A leucine on a helix of the target, large ribosomal subunit protein uL23 from Candidatus Azambacteria, meets three side chains of the starting nanobody at once.

Target sequence: MRQYVFRVAPRANKIEIARAVENLYGVTVIRVGTVRVPGKVRRRGRYAGFRPGYKKAIVTLKEGESIELMPK

Starting nanobody: QVQLQESGGGLVQAGGSLRLSCTASGRTSSINQMGWFRQAPGKEREFVATVILILEITDYADSVKGRFTISRDNAKNTVYLQMNSLKPEDTAVYYCAAGRRVDPRRSDGYDYWGQGTQVTVSS

A model of the two together, with the target as the first chain:
């Protein structure tokens, strides 16, 4: 079974993500996992920068289905 | 309970550019897609471009790929449509639309609509 990673809105829940992927790509989603990736503070000399955090979803498709995610 | 306000339409010569804006207000937390349709006189309303907010990706009609860019400003609940290399066939009323589900290319996937803004491209 193929798995795909999406960057998703922080408020997104697994049901919403599954429905969105199914509707957008015409596939059957059998599982969604979500992971919150925290932000990091980065330093550049005396100034600090910030890399904001995000949420990702690991989406598992039905056997034999796939999504083309490569840029055109 | 969601209001959409478009701006940025106008008259432009072929090859020119315009930038449309659409700001959402009201109960915007339920919006999962936001984008643009257009309707030329005597034609059916057609899909142009959408930001799928929940997946943070964009979708475009084939006729506008490479020329139009949709983007968003989350702090302002605003989406923008940058229209470059405009052609006379892009002349239409452009409607902002927002939907609670992800079904970007069908007009019935959108629950809220703006009043429309005219874009006219002269040859």
């Amino acid at each position: 079974m193929r798995q795909y990673v999406f960057r998703v809105a922080p408020r997104a829940n697994k049901i919403e993500i599954a429905r969105a992927v199914e509707n957008l790509y015409g596939v059957t989603v059998i599982r969604v996992g979500t992971v919150r990736v925290p932000g990091k503070v980065r330093r550049r000399g005396r100034y600090a920068g910030f890399r904001p955090g995000y949420k990702k979803a690991i989406v598992t498709l039905k056997e034999g289905e796939s999504i083309e995610l490569m840029p055109k | 309970q969601v209001q959409l306000q478009e701006s940025g339409g106008g008259l432009v010569q072929a090859g020119g550019s315009l930038r449309l804006s659409c700001t959402a207000s009201g109960r915007t937390s339920s919006i999962n897609q936001m984008g643009w349709f257009r309707q030329a006189p005597g034609k059916e309303r057609e899909f142009v471009a959408t930001v799928i907010l929940i997946l943070e990706i964009t979708d475009y009609a084939d006729s506008v790929k490479g020329r139009f860019t949709i983007s968003r400003d989350n702090a302002k609940n605003t989406v923008y449509l940058q229209m470059n290399s405009l052609k006379p066939e892009d002349t239409a009323v452009y409607y902002c639309a927002a939907g609670r589900r992800v079904d970007p290319r069908r007009s019935d996937g959108y629950d809220y609509w703006g009043q429309g803004t005219q874009v006219t491209v002269s040859s």

Residues are numbered sequentially along each chain, not by an antibody scheme. All structures and binding effects are computed rather than measured, with a model scoring each interface.

That leucine is target Leu24, touched by the binder's Ile52 and Ile57 in the CDR2 loop and Pro104 in CDR3. CDR2 also lies along target residues 7 to 9, while CDR1 hydrogen-bonds to target Arg11. Every mutation below is in the binder.

Problem: What happens with phenylalanine in place of Leu53 and leucine in place of both Ile54 and Ile57, all in CDR2?

Solution: The combination is predicted to be harmless but no real help, so the starting design stays. Position 53 still only grazes target Ala9. Leu54 keeps the backbone hydrogen bond to target Ala9 and the packing on Ala12 and Glu16, while position 57 trades target Leu24 for Phe6. These hydrophobic replacements seem to do much the same job.

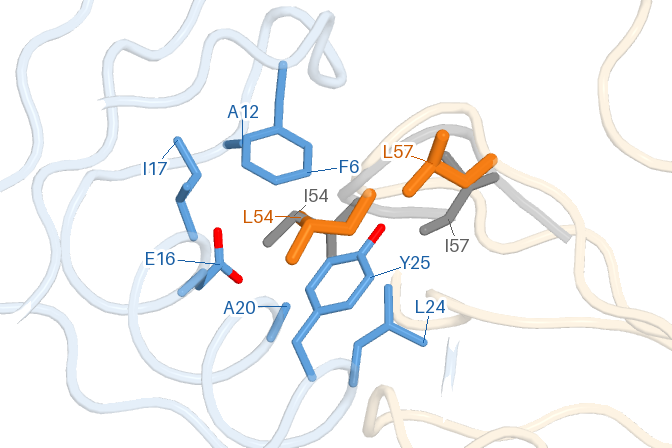
Leucine in place of Ile54 and Ile57, near target Phe6, Ala12, Glu16 and Leu24, with old side chains gray, new ones orange and target residues blue. Only one of the repeated predictions is pictured each time, with dashes for its possible hydrogen bonds; a bond that most other predictions lack is treated as absent in the text.

Problem: How does a variant fare with phenylalanine in place of both Ile54 and Pro104, and isoleucine in place of Leu55?

Solution: Predicted affinity falls sharply. The original residues rest against the target helix, Leu55 on its Ala20 and Val21. The variant cannot be placed reliably, so crowding by the two rings is only a guess.

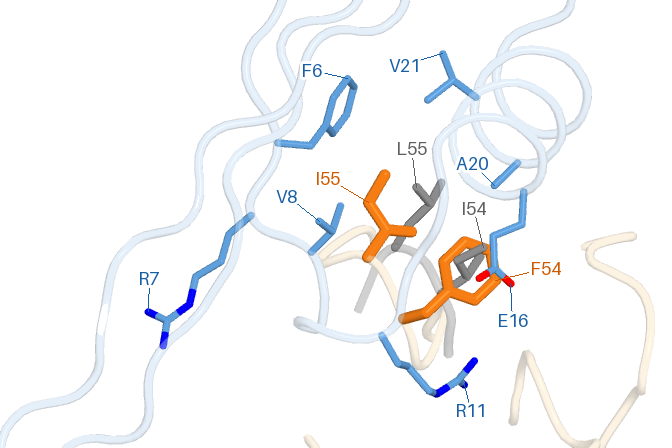
Phenylalanine in place of Ile54 and isoleucine in place of Leu55, near target Glu16, Ala20 and Val21.

Problem: What about threonine in place of Ser29 in CDR1, aspartate in place of Leu53 and tyrosine in place of Leu55?

Solution: This set is predicted to diminish binding greatly. Beforehand, Ser29 has a backbone hydrogen bond with target Arg11; afterward, no dependable complex emerges. Tyrosine may be too large for the spot at target Ala20 and Val21, but no single mutation can be blamed.

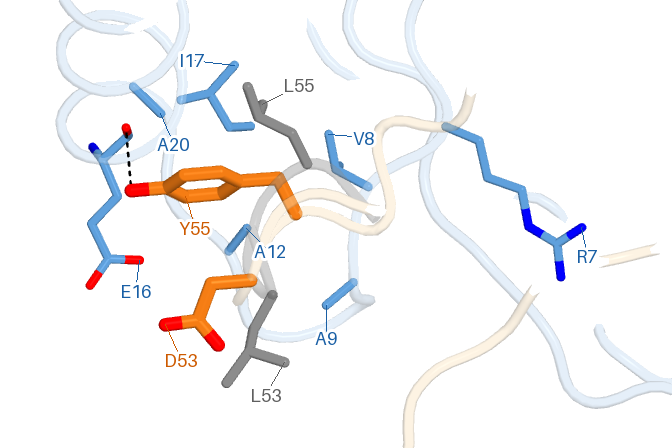
Tyrosine in place of Leu55 and aspartate in place of Leu53, near target Val8, Ala9, Glu16 and Ala20.

Problem: What follows from tyrosine in place of Leu53, glycine in place of Glu56 and arginine in place of Pro104?

Solution: Predicted affinity decreases, and the binding geometry is uncertain. Glycine cannot reproduce Glu56's salt bridge to target Arg7, and arginine puts a charge where proline meets target Leu24. Either could contribute.

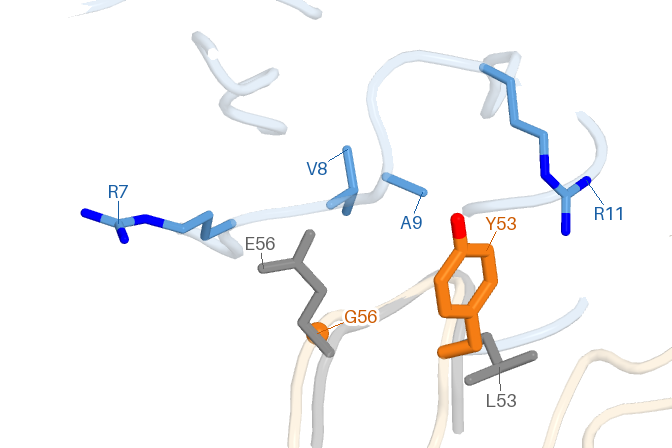
Glycine in place of Glu56 and tyrosine in place of Leu53, near target Arg7, Val8, Ala9 and Arg11.

Problem: What does tyrosine in place of Ile57 do alone?

Solution: It is predicted to boost binding and is carried forward. Isoleucine touches only target Leu24, whereas tyrosine also reaches Tyr25, suggesting that the ring covers more of the helix. Binder Asn32 gains a hydrogen bond to target Glu16, binder Leu55 moves from target Ala20 and Val21 to Leu24, and the salt bridge to target Arg7 is lost.

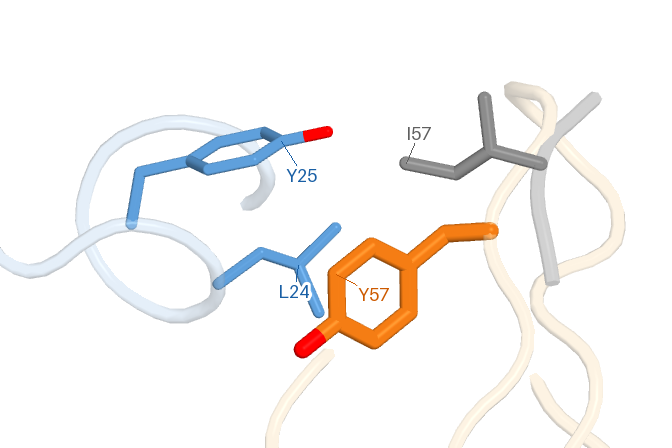
Tyrosine in place of Ile57, near target Leu24 and Tyr25.

Problem: With Tyr57 present, what is the effect of glutamine in place of Val102 in CDR3?

Solution: It is predicted to be very harmful. Valine nestles against target Ala20 and Leu24 and has a backbone hydrogen bond with Asn23; glutamine merely leans on Asn23. Binder Asn32 also loses its bonds to target Arg11 and Glu16. A long polar side chain probably suits this nonpolar patch poorly.

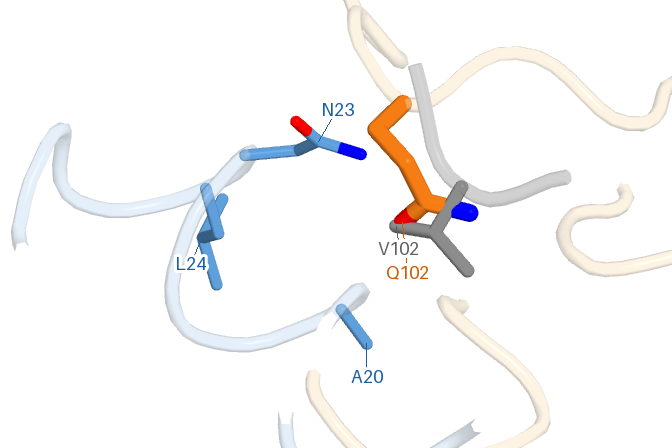
Glutamine in place of Val102, near target Ala20, Asn23 and Leu24.

Problem: How do isoleucine in place of Asn32, serine in place of Tyr57 and methionine in place of Val102 perform together?

Solution: The variant is far inferior by the score and yields no trustworthy pose. Isoleucine lacks asparagine's hydrogen-bonding amide, and serine is probably too small to span target Leu24 and Tyr25. Methionine's share cannot be separated out.

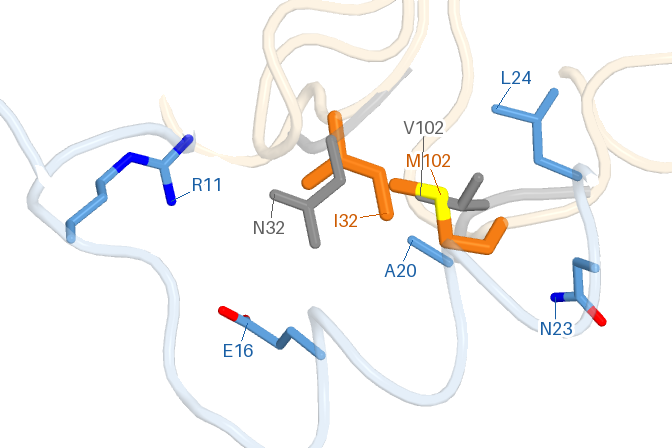
Methionine in place of Val102 and isoleucine in place of Asn32, near target Arg11, Glu16, Ala20 and Leu24.

Problem: What results from glutamine in place of Leu53, methionine in place of Ile54 and leucine in place of Pro104?

Solution: Predicted affinity decreases steeply. In the best design so far, Ile54 contacts target Ala9, Ala12 and Glu16, and Pro104 contacts target Leu24. More flexible replacements might fit less snugly, but the modelled complex is too uncertain to tell.

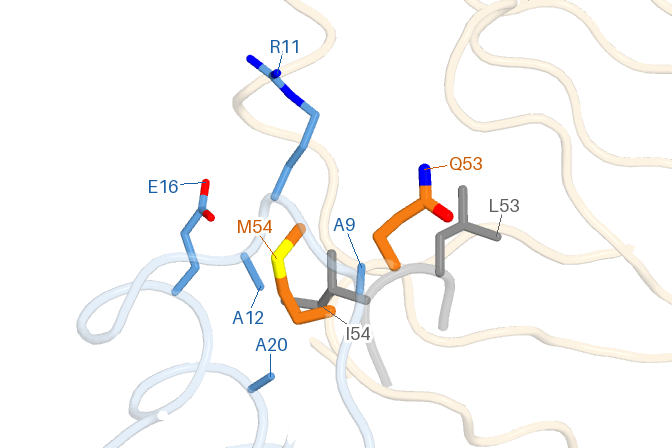
Methionine in place of Ile54 and glutamine in place of Leu53, near target Ala9, Arg11, Ala12 and Glu16.

Problem: What does glutamate in place of Asp103 in CDR3 do?

Solution: Predicted affinity rises, and Glu103 joins Tyr57 in the best design so far. The side chain grows by one carbon with the same charge, yet both versions only brush target Asn23, and binder Ile54 loses its packing on target Ala9. The contacts do not explain the gain.

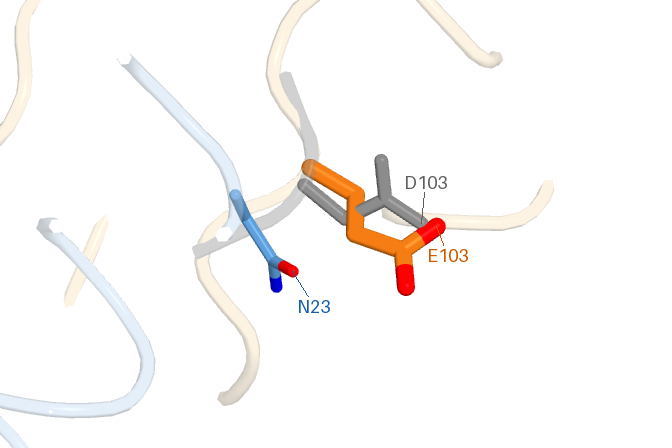
Glutamate in place of Asp103, near target Asn23.

Problem: How does this design respond to leucine in place of Ile52?

Solution: The mutation is predicted to diminish binding and is dropped. Both isomers sit against target Leu24. Binder Leu55 gains contact with target Val8 and binder Glu56 a backbone bond with target Arg7, but Asn32 loses its bond to target Glu16. The altered branching seems to shift the interface, here at a net cost.

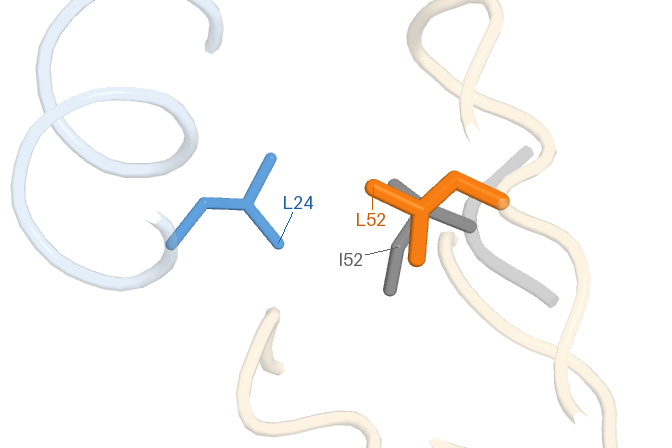
Leucine in place of Ile52, near target Leu24.

Problem: With Glu103 now present, how does glutamine in place of Val102 fare?

Solution: Predicted affinity again falls sharply. Glutamine touches target Ala20 and bonds to its backbone, but gives up valine's contacts with target Asn23 and Leu24. Binder Ser29 and Asn32 lose their hydrogen bonds too. In both backgrounds, uncovering target Leu24 and loosening CDR1 are plausible costs.

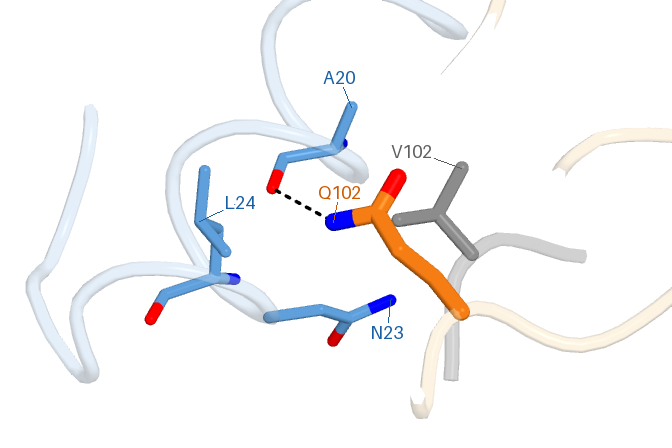
Glutamine in place of Val102, shown with target Ala20, Asn23 and Leu24.

Problem: What happens with asparagine in place of Ile54?

Solution: This is predicted to be very harmful, and the model settles on no clear binding mode. Asparagine is close to isoleucine in size but polar, which suggests that the surface at target Ala12 and Glu16 needs a hydrophobic partner.

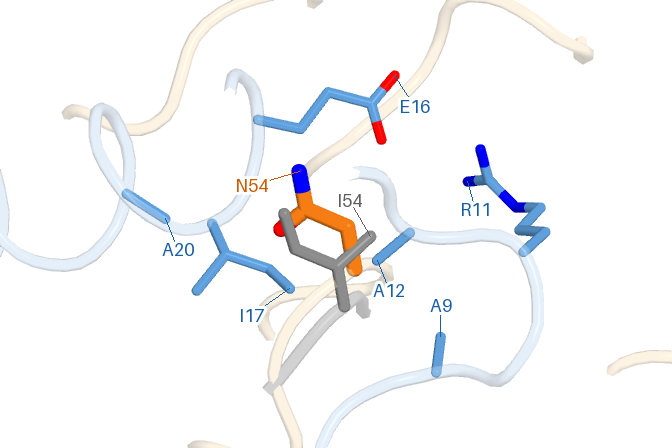
Asparagine in place of Ile54, near target Ala9, Ala12, Glu16 and Ile17.

Problem: What is the joint effect of leucine in place of Ile52, arginine in place of Leu53 and valine in place of Glu56?

Solution: Predicted affinity increases, and all three are kept. Leu52 still meets target Leu24. Where Leu53 hardly reaches the target, Arg53 forms a salt bridge with its Glu16. Glu56 by now only skims target Arg7, whereas Val56, a good strand former, pairs backbones with it and packs against it and Val8.

Binder Ile54 also extends to target Ile17 and Ala20, while CDR1 loses its bonds to target Arg11. Since Leu52 alone is inferior by the score, the gain presumably needs one or both of its companions.

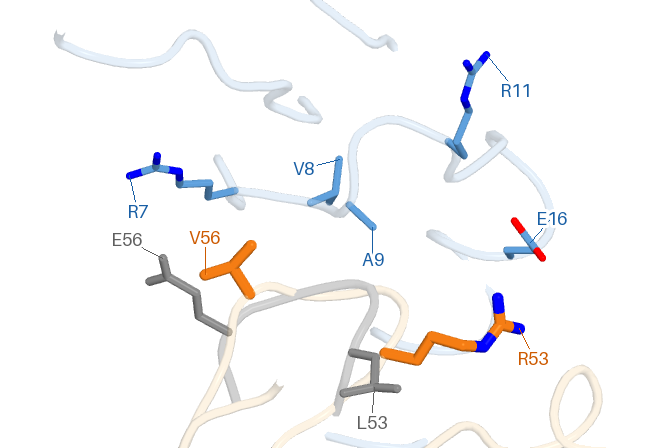
Valine in place of Glu56 and arginine in place of Leu53, near target Arg7, Val8 and Glu16.

Problem: From there, what about isoleucine in place of Leu52, phenylalanine in place of Tyr57 and proline in place of Val102?

Solution: The variant is far inferior by the score. Positions 52 and 57 still touch target Leu24, but position 102 leaves target Asn23 and Leu24 for Ala20. Proline's rigid backbone may reshape CDR3, although any of the three mutations could be responsible.

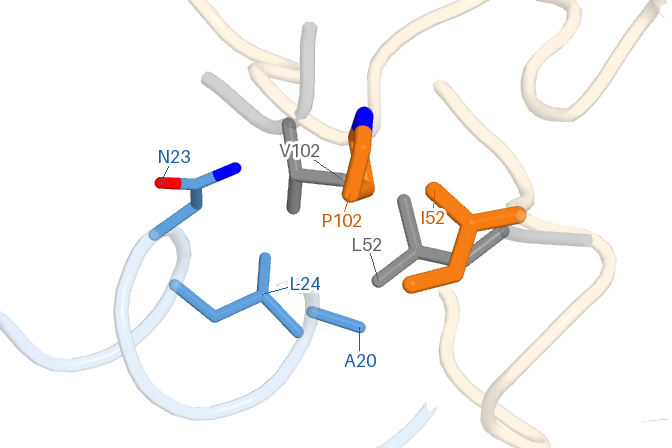
Proline in place of Val102 and isoleucine in place of Leu52, near target Ala20, Asn23 and Leu24.

Problem: What does isoleucine in place of Leu52 do by itself?

Solution: It is predicted to diminish binding greatly, so it could account for the preceding loss. Isoleucine now scarcely reaches target Leu24, binder Val56 loses target Val8, and binder Val102 loses target Asn23. The preference at position 52 has reversed, perhaps because CDR2 sits differently with Arg53 and Val56.

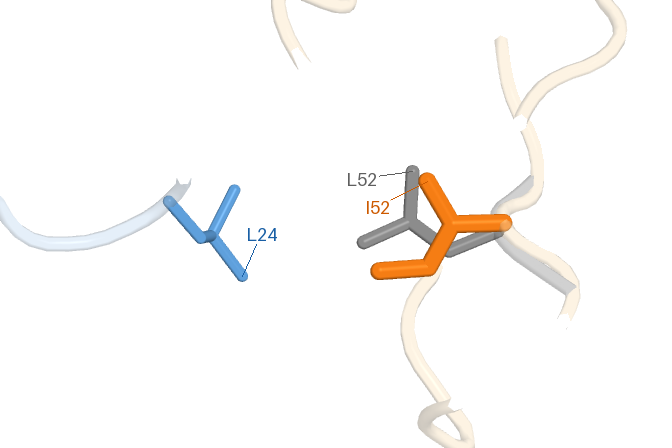
Isoleucine in place of Leu52, near target Leu24.

Problem: How does serine in place of Ile54 compare with the best design so far?

Solution: Predicted affinity decreases greatly. The backbone bond to target Ala9 survives, but packing on target Ala12, Glu16, Ile17 and Ala20 disappears and the binder shifts. As with asparagine, the missing hydrophobic side chain is the likely cause.

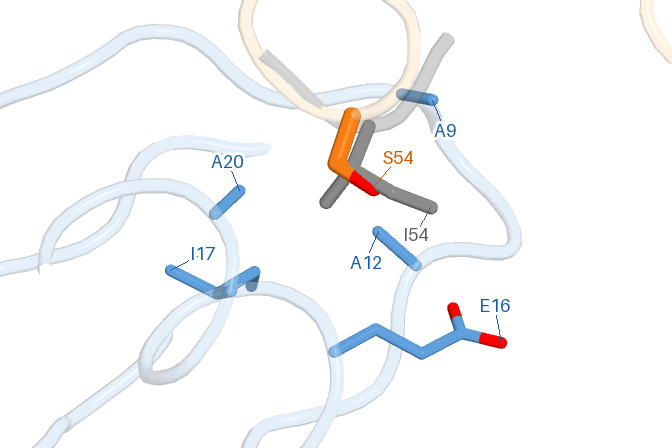
Serine in place of Ile54, near target Ala9, Ala12, Glu16, Ile17 and Ala20.

Problem: What is the effect of phenylalanine in place of Pro104 alone?

Solution: It is predicted to be very harmful. Both residues lie against target Leu24, so the contacts offer no explanation. Proline's compact ring may hold CDR3 in a useful shape.

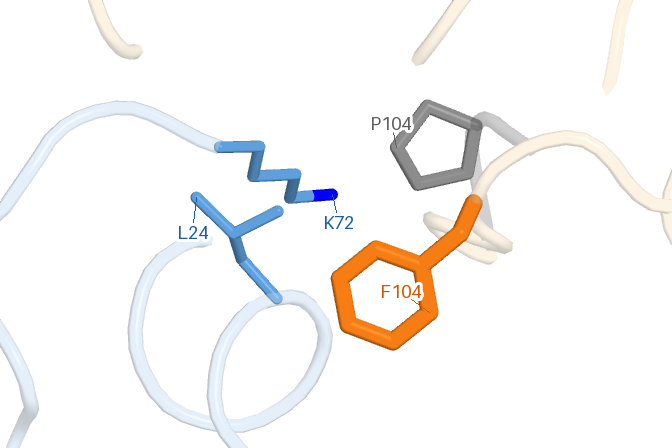
Phenylalanine in place of Pro104, near target Leu24 and Lys72.

The best design overall carries the mutations to Leu52, Arg53, Val56, Tyr57 and Glu103. It is far superior to the start by the score, and its interface is modelled with confidence.

Final nanobody: QVQLQESGGGLVQAGGSLRLSCTASGRTSSINQMGWFRQAPGKEREFVATVLRILVYTDYADSVKGRFTISRDNAKNTVYLQMNSLKPEDTAVYYCAAGRRVEPRRSDGYDYWGQGTQVTVSS

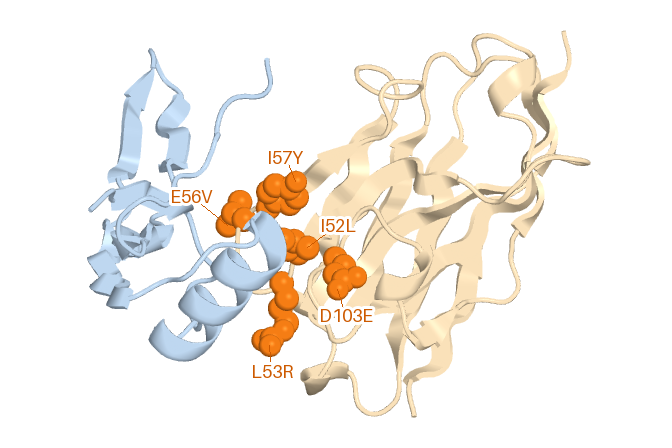
The whole final complex, with the target pale blue, the binder pale orange and side chains that differ from the start as orange spheres.

Against this target, the predictions favor a largely hydrophobic interface carried by CDR2. Binder positions 54 and 56 pair backbones with target Ala9 and Arg7, while branched nonpolar side chains at 54 and 55 cover the target helix from Glu16 to Val21. Arginine at 53, facing target Glu16, is favored as a set with valine at 56 and leucine at 52. Target Leu24 is best surrounded by that leucine, tyrosine at 57, valine at 102 and proline at 104. Glutamate is preferred to aspartate at 103, for no evident structural reason.

The predictions argue against small polar residues at 54, glutamine at 102, phenylalanine at 104, and isoleucine at 52 once Arg53 and Val56 are present.